# Side-chain recognition between a nanobody and FliT

The target was the bacterial flagellar protein FliT.

Target sequence: MASGAKLLALYDAILAISQQMREHAQADEWDALVDKELERRQLVAALRTELEIAPSPLNPAEQTQSETTIKAILSLDEETRKLAERWMGELGEKLGSIKTSRRLQNTYLAP

Starting nanobody, numbered sequentially along the chain: QVQLVESGGGVVQAGGSLRLSCAASGSTSGIVFMAWYRQAPGNVRRLVAAINVINGTPNYEDSVRGRFTISRDNAENTVSLQMNSLKPEDTAIYYCNVNQLSRPTRQSQDSWGQGTQVTVSS

Here is the predicted structure of the unmutated complex.
Amino acid sequence: MASGAKLLALYDAILAISQQMREHAQADEWDALVDKELERRQLVAALRTELEIAPSPLNPAEQTQSETTIKAILSLDEETRKLAERWMGELGEKLGSIKTSRRLQNTYLAP
Amino acid sequence: QVQLVESGGGVVQAGGSLRLSCAASGSTSGIVFMAWYRQAPGNVRRLVAAINVINGTPNYEDSVRGRFTISRDNAENTVSLQMNSLKPEDTAIYYCNVNQLSRPTRQSQDSWGQGTQVTVSS
């Protein structure tokens, strides 16, 4: 009933945005990173909705693909988070962009 | 708004081929993936194939894997579905779809074409 292909397409879209977020962090583009996180949250909401409407019967290959994709997303997030936290620590000792720091804290680094 | 125009549907004998095409126009920024869905009479609309706009990765429903190929032309905002080895059970209305993050809300939303009929006779 529910399409495994749609679930995989959503996972892949989330991965692609997560890759862009890491690139933004590496380039010190923190406002862009926050914008991408807000976009990513919408895709996660779409994924959650798809799973609730009709739990997907992923075949074994699709399950492995999803697990690989999820692992890649989590690894990217860990690296992006380390970069963001280092930048926030450095900013705390210097006058800097208070607006960008607040946005990052309130959105991406929020508990 | 994104406008989607499908073409390429028709009637074909089992074992034959068709190529569907869909051109996207209008507000095309923020597209995440482009896709083809199909709906047979009495059934729900189901995703057949999708292609990620950022990295080009395709995803297929199992029943069409190896027979159908989705491709995208970035310059034309066009998605195509090459359908080979067609079977009577592939008979359906095929819909072009875009999944897009809208501005300013960034909500994920789907846009749809009017559909094109594909009929595979035995």

All structures, and all gains or losses in binding, were computed rather than measured.

## Trial 1: N52K

The N52K variant was built from the starting design and was predicted to be the weaker binder. In CDR2, Asn52 had rested against the target's Asp12 and hydrogen-bonded to it. With lysine, no reliable bound structure emerged. Although its charge complements aspartate, lysine may have been too long for this site. The starting design remained the parent sequence.

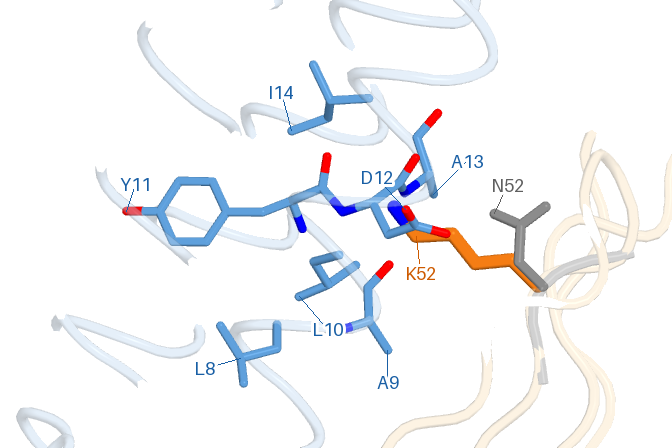
N52K overlaid on the parent's pose near target Ala9, Asp12 and Ala13, with the old side chain gray, the new one orange and target residues blue. Here and below, any dashes link polar atoms that lie close in one sampled model; only those that persist from model to model count as bonds in the text.

## Trial 2: T57D and R103H

Modelling indicated that T57D with R103H weakened the interface. Thr57 in CDR2 had lain against target Asp12, whereas Arg103 in CDR3 had no persistent partner. The variant could not be placed with confidence and was dropped. Repulsion between the two aspartates was a plausible cause, although the mutations were not separated.

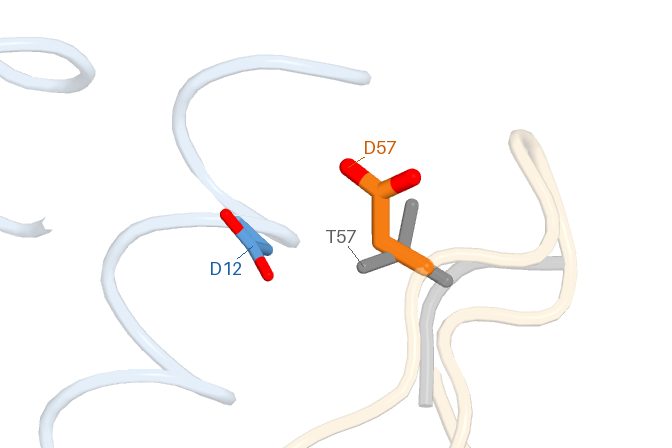
T57D beside target Asp12.

## Trial 3: F33M and L101R

Following F33M and L101R, the nanobody was expected to bind more weakly. Phe33 in CDR1 had contacted target Ala9, and Leu101 in CDR3 had met target Glu39 and Leu43. The variant's binding mode was uncertain. Either losing the aromatic ring or bringing a charge against the target's leucine could have spoiled nonpolar packing, and neither mutation was kept.

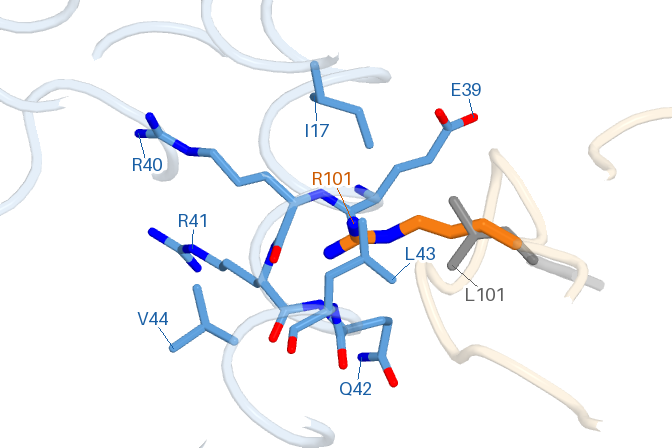
L101R overlaid on the parent's pose near target Glu39, Gln42 and Leu43.

## Trial 4: T28I and I54V

Carrying T28I and I54V, the nanobody was predicted to be a far stronger binder than the parent sequence. Position 28 in CDR1 made no lasting target contact with either side chain. In CDR2, Val54 preserved isoleucine's contact with target Ala16 and added one with Gln20. The smaller branched side chain may have fitted the helix better, but this modest change neither explained so large a gain nor showed which mutation caused it. Both were carried forward.

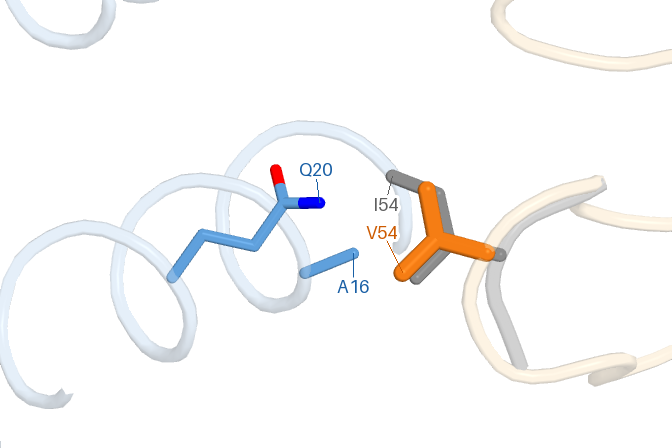
I54V with target Ala16 and Gln20.

## Trial 5: R103N

The R103N variant, built from the new parent sequence, was computed to be about as strong a binder. Neither arginine nor asparagine at this CDR3 position engaged FliT consistently, so there was apparently little to lose. The parent sequence was retained.

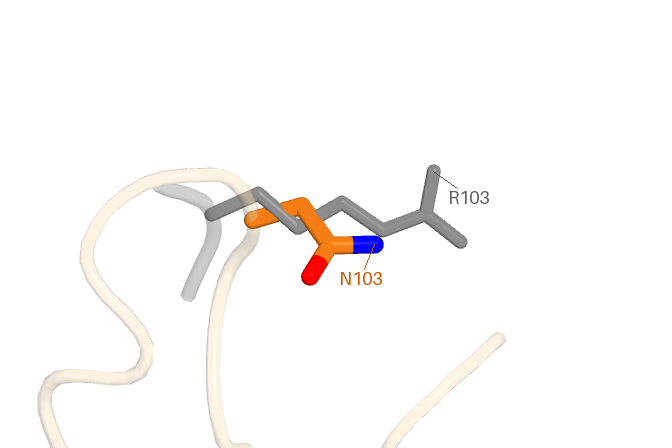
R103N, with no target residue near enough to be drawn.

## Trial 6: T105I

According to the model, T105I weakened the interface. Both threonine and isoleucine at this CDR3 position only grazed target Gln42. Nearby, the nanobody's Leu101 and Ser102 backbone gained contacts with Gln42, while its Arg106 lost packing against target Leu38 and Glu39. The nonpolar replacement may have shifted the loop unfavorably, though these mixed changes gave no clear explanation. Thr105 stayed.

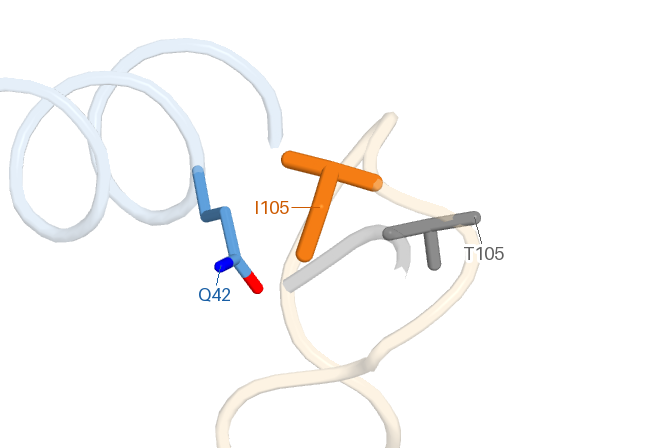
T105I beside target Gln42.

## Trial 7: T57R

Following T57R, the nanobody was predicted to bind more strongly. In the parent sequence, Thr57 touched target Asp12 and hydrogen-bonded to it. Arginine kept the packing and formed a salt bridge, and this charge pairing probably contributed to the gain.

The nanobody's Asn59 took over hydrogen bonding to Asp12 from Asn52 and Asn55. In CDR3, Leu101 and the Ser102 backbone picked up target Gln42, while Arg106 left target Leu38. T57R joined the parent sequence.

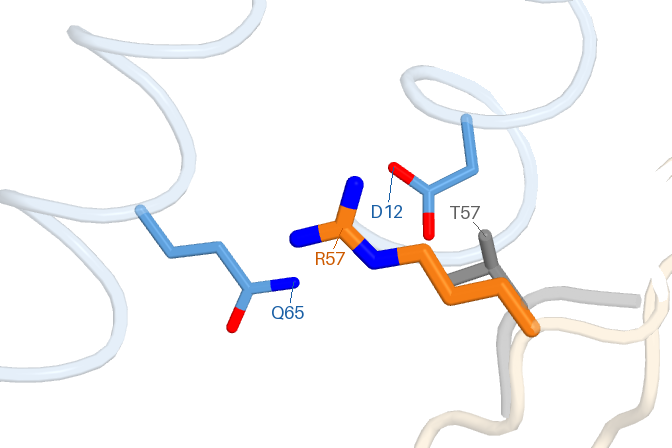
T57R with target Asp12 and Gln65.

## Trial 8: R103N alongside Arg57

Carrying R103N, the nanobody was expected to be a weaker binder than the updated parent sequence. Arg103 had brushed target Gln42, whereas asparagine found no stable partner. The nanobody's Asn59 lost its hydrogen bond to target Asp12, and its Gln107 lost packing against target Ala45 and Ala46, although Val54 regained target Gln20. The cost therefore seemed mostly indirect, and the mutation was set aside.

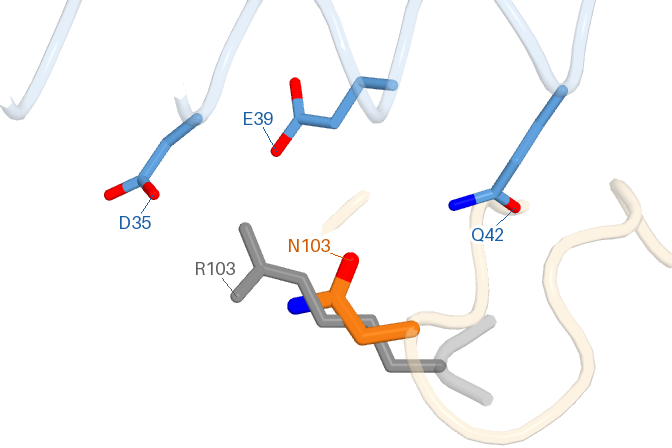
R103N near target Asp35, Glu39 and Gln42.

## Trial 9: N52H

The N52H variant was made from the same parent sequence and was modelled as much the weaker binder. Asn52 had only lightly touched target Asp12, Ala13 and Ala16, yet histidine left the complex without a dependable structure. As with lysine, the result suggested little room for a larger side chain against this helix. Asn52 was kept.

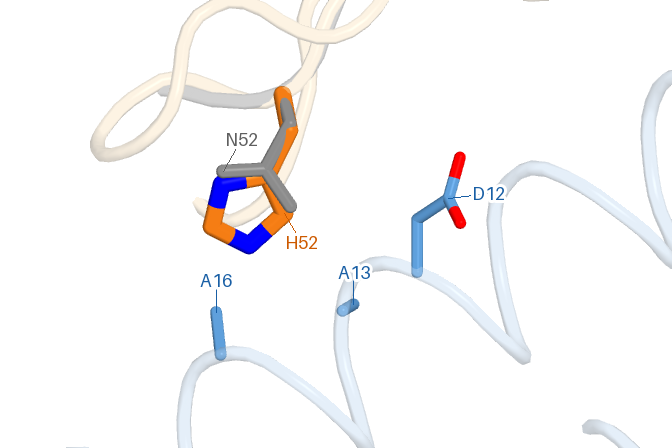
N52H with target Asp12, Ala13 and Ala16.

## Trial 10: L101V

The model indicated that L101V strengthened the interface. Valine met the same target residues as leucine: Glu39, Gln42 and Leu43. The nanobody's Thr105 gained a hydrogen bond to Gln42, and its Asn52 and Asn55 replaced Asn59 in bonding to target Asp12. A shorter hydrophobic side chain may have let CDR3 settle more favorably without sacrificing packing. This variant became the parent sequence.

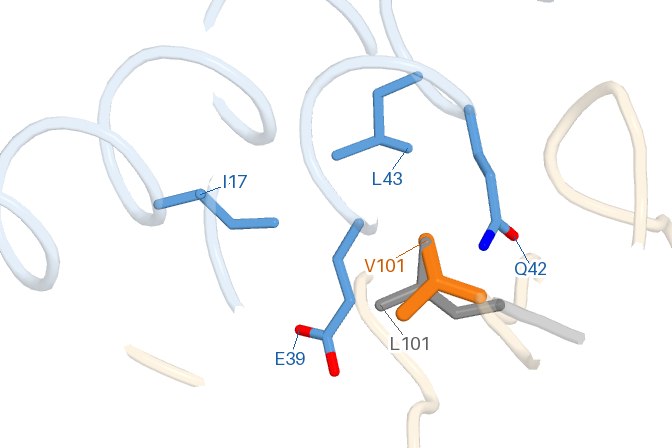
L101V among target Ile17, Glu39, Gln42 and Leu43.

## Trial 11: R103N alongside Arg57 and Val101

After R103N, predicted binding was about as strong as before. Both side chains merely skimmed target Gln42, and hydrogen bonding to target Asp12 passed from the nanobody's Asn52 and Asn55 to its Asn59. Position 103 thus appeared peripheral, with an effect that depended on the surrounding sequence. The mutation was not adopted.

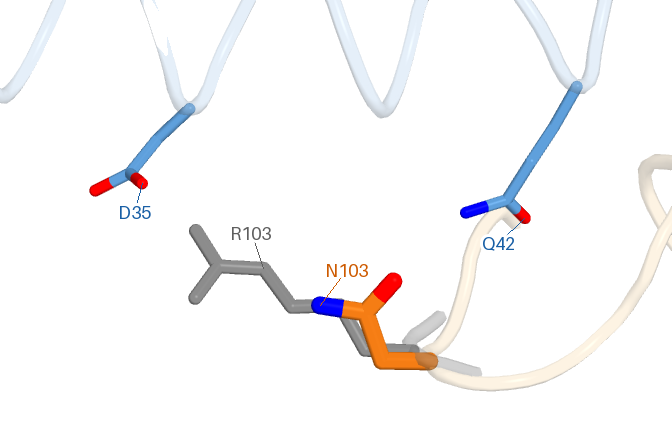
R103N near target Asp35 and Gln42.

## Trial 12: N52V and N59L

With N52V and N59L, the nanobody was computed to be a far weaker binder than the parent sequence. In CDR2, Asn52 had hydrogen-bonded to target Asp12, while Asn59 had lain against target Leu8 and bonded to Gln65. No trustworthy pose was found for the variant, which was discarded. Aliphatic side chains cannot supply those hydrogen bonds, a likely reason for the loss, though each mutation's share was unknown.

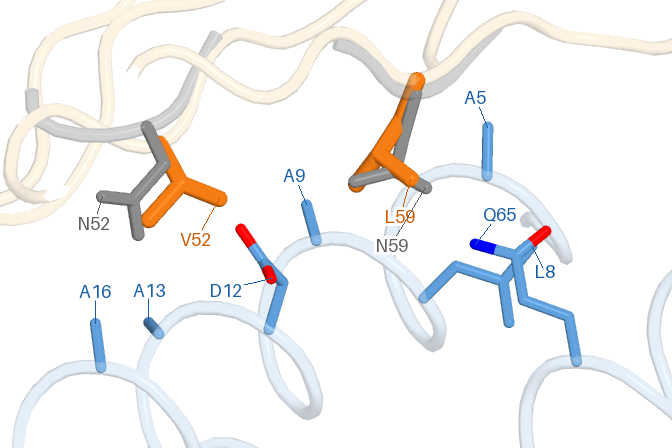
N52V and N59L overlaid on the parent's pose near target Leu8, Asp12 and Gln65.

## Trial 13: R57M and D110T

The variant combining R57M and D110T was predicted to be by far the weaker binder. Arg57 had formed a salt bridge with target Asp12, and Asp110 in CDR3 another with target Lys6. The neutral replacements could sustain neither, and the bound arrangement became uncertain. This pointed to a role for charge pairing without showing which pair mattered more. Both charged residues were retained.

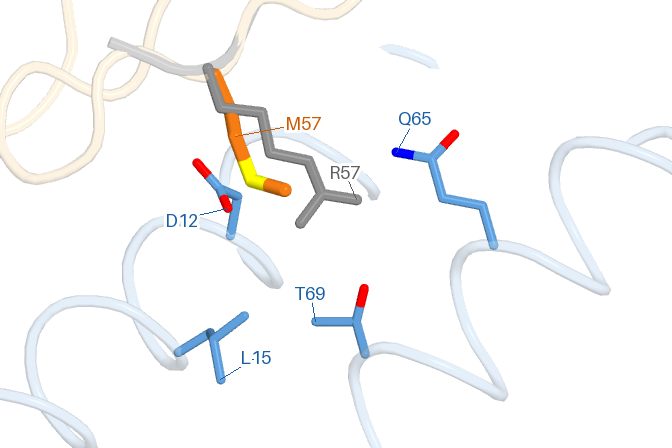
R57M overlaid on the parent's pose near target Asp12, Leu15, Gln65 and Thr69.

## Trial 14: Q107G

In the model, Q107G weakened the interface. Gln107 in CDR3 had stretched across target Ala45 and Ala46 and hydrogen-bonded to Thr49, whereas glycine made only glancing contact with target Gln42. The nanobody's Thr105 and Ser108 also lost their hydrogen bonds to Gln42. Removing the side chain probably both cost an anchor and loosened the loop, and Gln107 stayed.

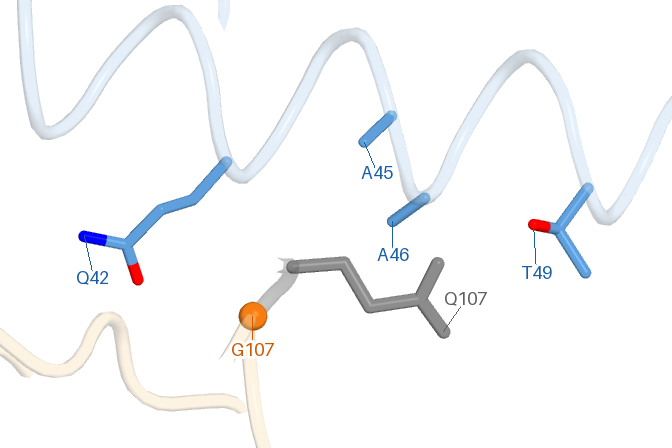
Q107G with target Gln42, Ala45, Ala46 and Thr49.

## Trial 15: N55T and S108T

Following N55T and S108T, the nanobody was expected to bind much more weakly. In CDR2, Asn55 had hydrogen-bonded to target Asp12, but threonine only brushed target Ala16 and Gln19. In CDR3, the backbone-to-backbone hydrogen bond between Ser108 and target Gln42 gave way to packing against Gln42 and Leu43.

The nanobody's Asn52, Ser102 and Thr105 also lost hydrogen bonds. New links from its Asn59 to Asp12, and from Arg106 to target Asp35 and Gln42, evidently did not compensate. Threonine's branching near the backbone may have disturbed either loop, and the pair was rejected.

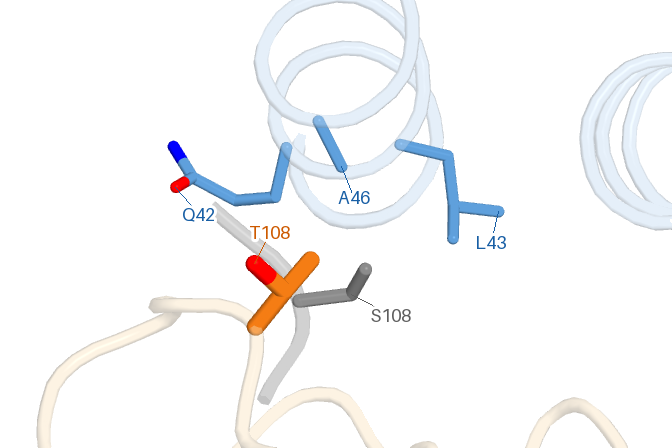
S108T with target Gln42, Leu43 and Ala46.

## Trial 16: N59D and R106K

Carrying N59D and R106K, the nanobody was predicted to be a much weaker binder than the parent sequence. Its Asn59 had contacted target Leu8 and hydrogen-bonded to Gln65, while Arg106 in CDR3 had scarcely reached target Arg41, Gln42 and Ala45. The variant gave no well-defined complex and was not kept. A new negative charge near target Asp12 was a plausible cause, but an effect of the lysine could not be excluded.

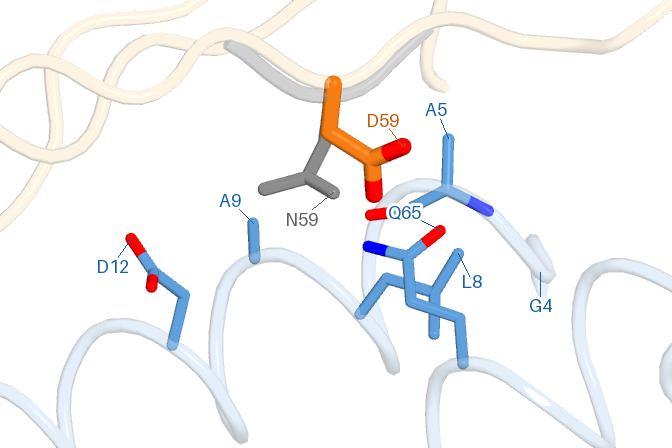
N59D overlaid on the parent's pose near target Leu8, Asp12 and Gln65.

## The resulting design

The best design carried T28I, I54V, T57R and L101V. It had a confidently modelled interface and was predicted to bind far more strongly than the starting nanobody.

Final sequence: QVQLVESGGGVVQAGGSLRLSCAASGSISGIVFMAWYRQAPGNVRRLVAAINVVNGRPNYEDSVRGRFTISRDNAENTVSLQMNSLKPEDTAIYYCNVNQVSRPTRQSQDSWGQGTQVTVSS

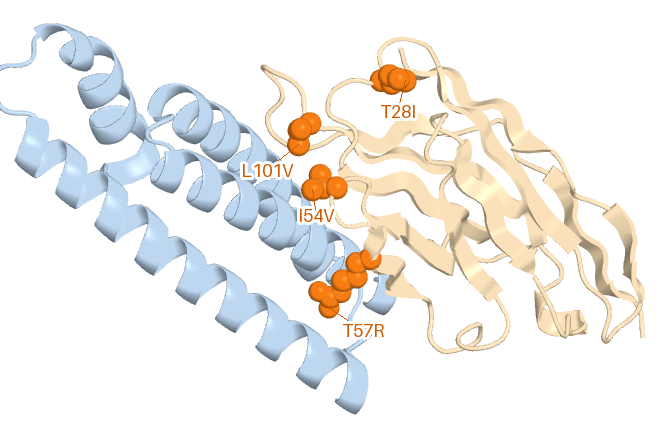
The whole complex, with FliT pale blue, the nanobody pale orange and the side chains that differ from the start as orange spheres.

## What FliT wants from a binder

Around target Asp12, the predictions favored hydrogen-bond donors and a positive charge in CDR2: asparagines at 52 and 55, arginine at 57, and a neighboring Asn59 facing target Leu8 and Gln65. They also favored compact hydrophobic side chains, with Val101 against target Leu43 and Val54, tested only together with Ile28, against target Ala16.

In CDR3, the preferred design held target Gln42 through Thr105 and the backbones of Ser102 and Ser108, while the long, polar Gln107 reached target Thr49. The nanobody's Asp110 and framework Tyr37 paired with target Lys6, and its Val32, Phe33 and Leu47 supplied further nonpolar packing.

The predictions disfavored larger residues at nanobody position 52, isoleucine at 105 and glycine at 107, and asparagine at 103 never helped. With less certainty about individual causes, the paired mutations argued against acidic residues near target Asp12, replacing the CDR2 asparagines, neutralizing the salt bridges, or placing a charge at position 101.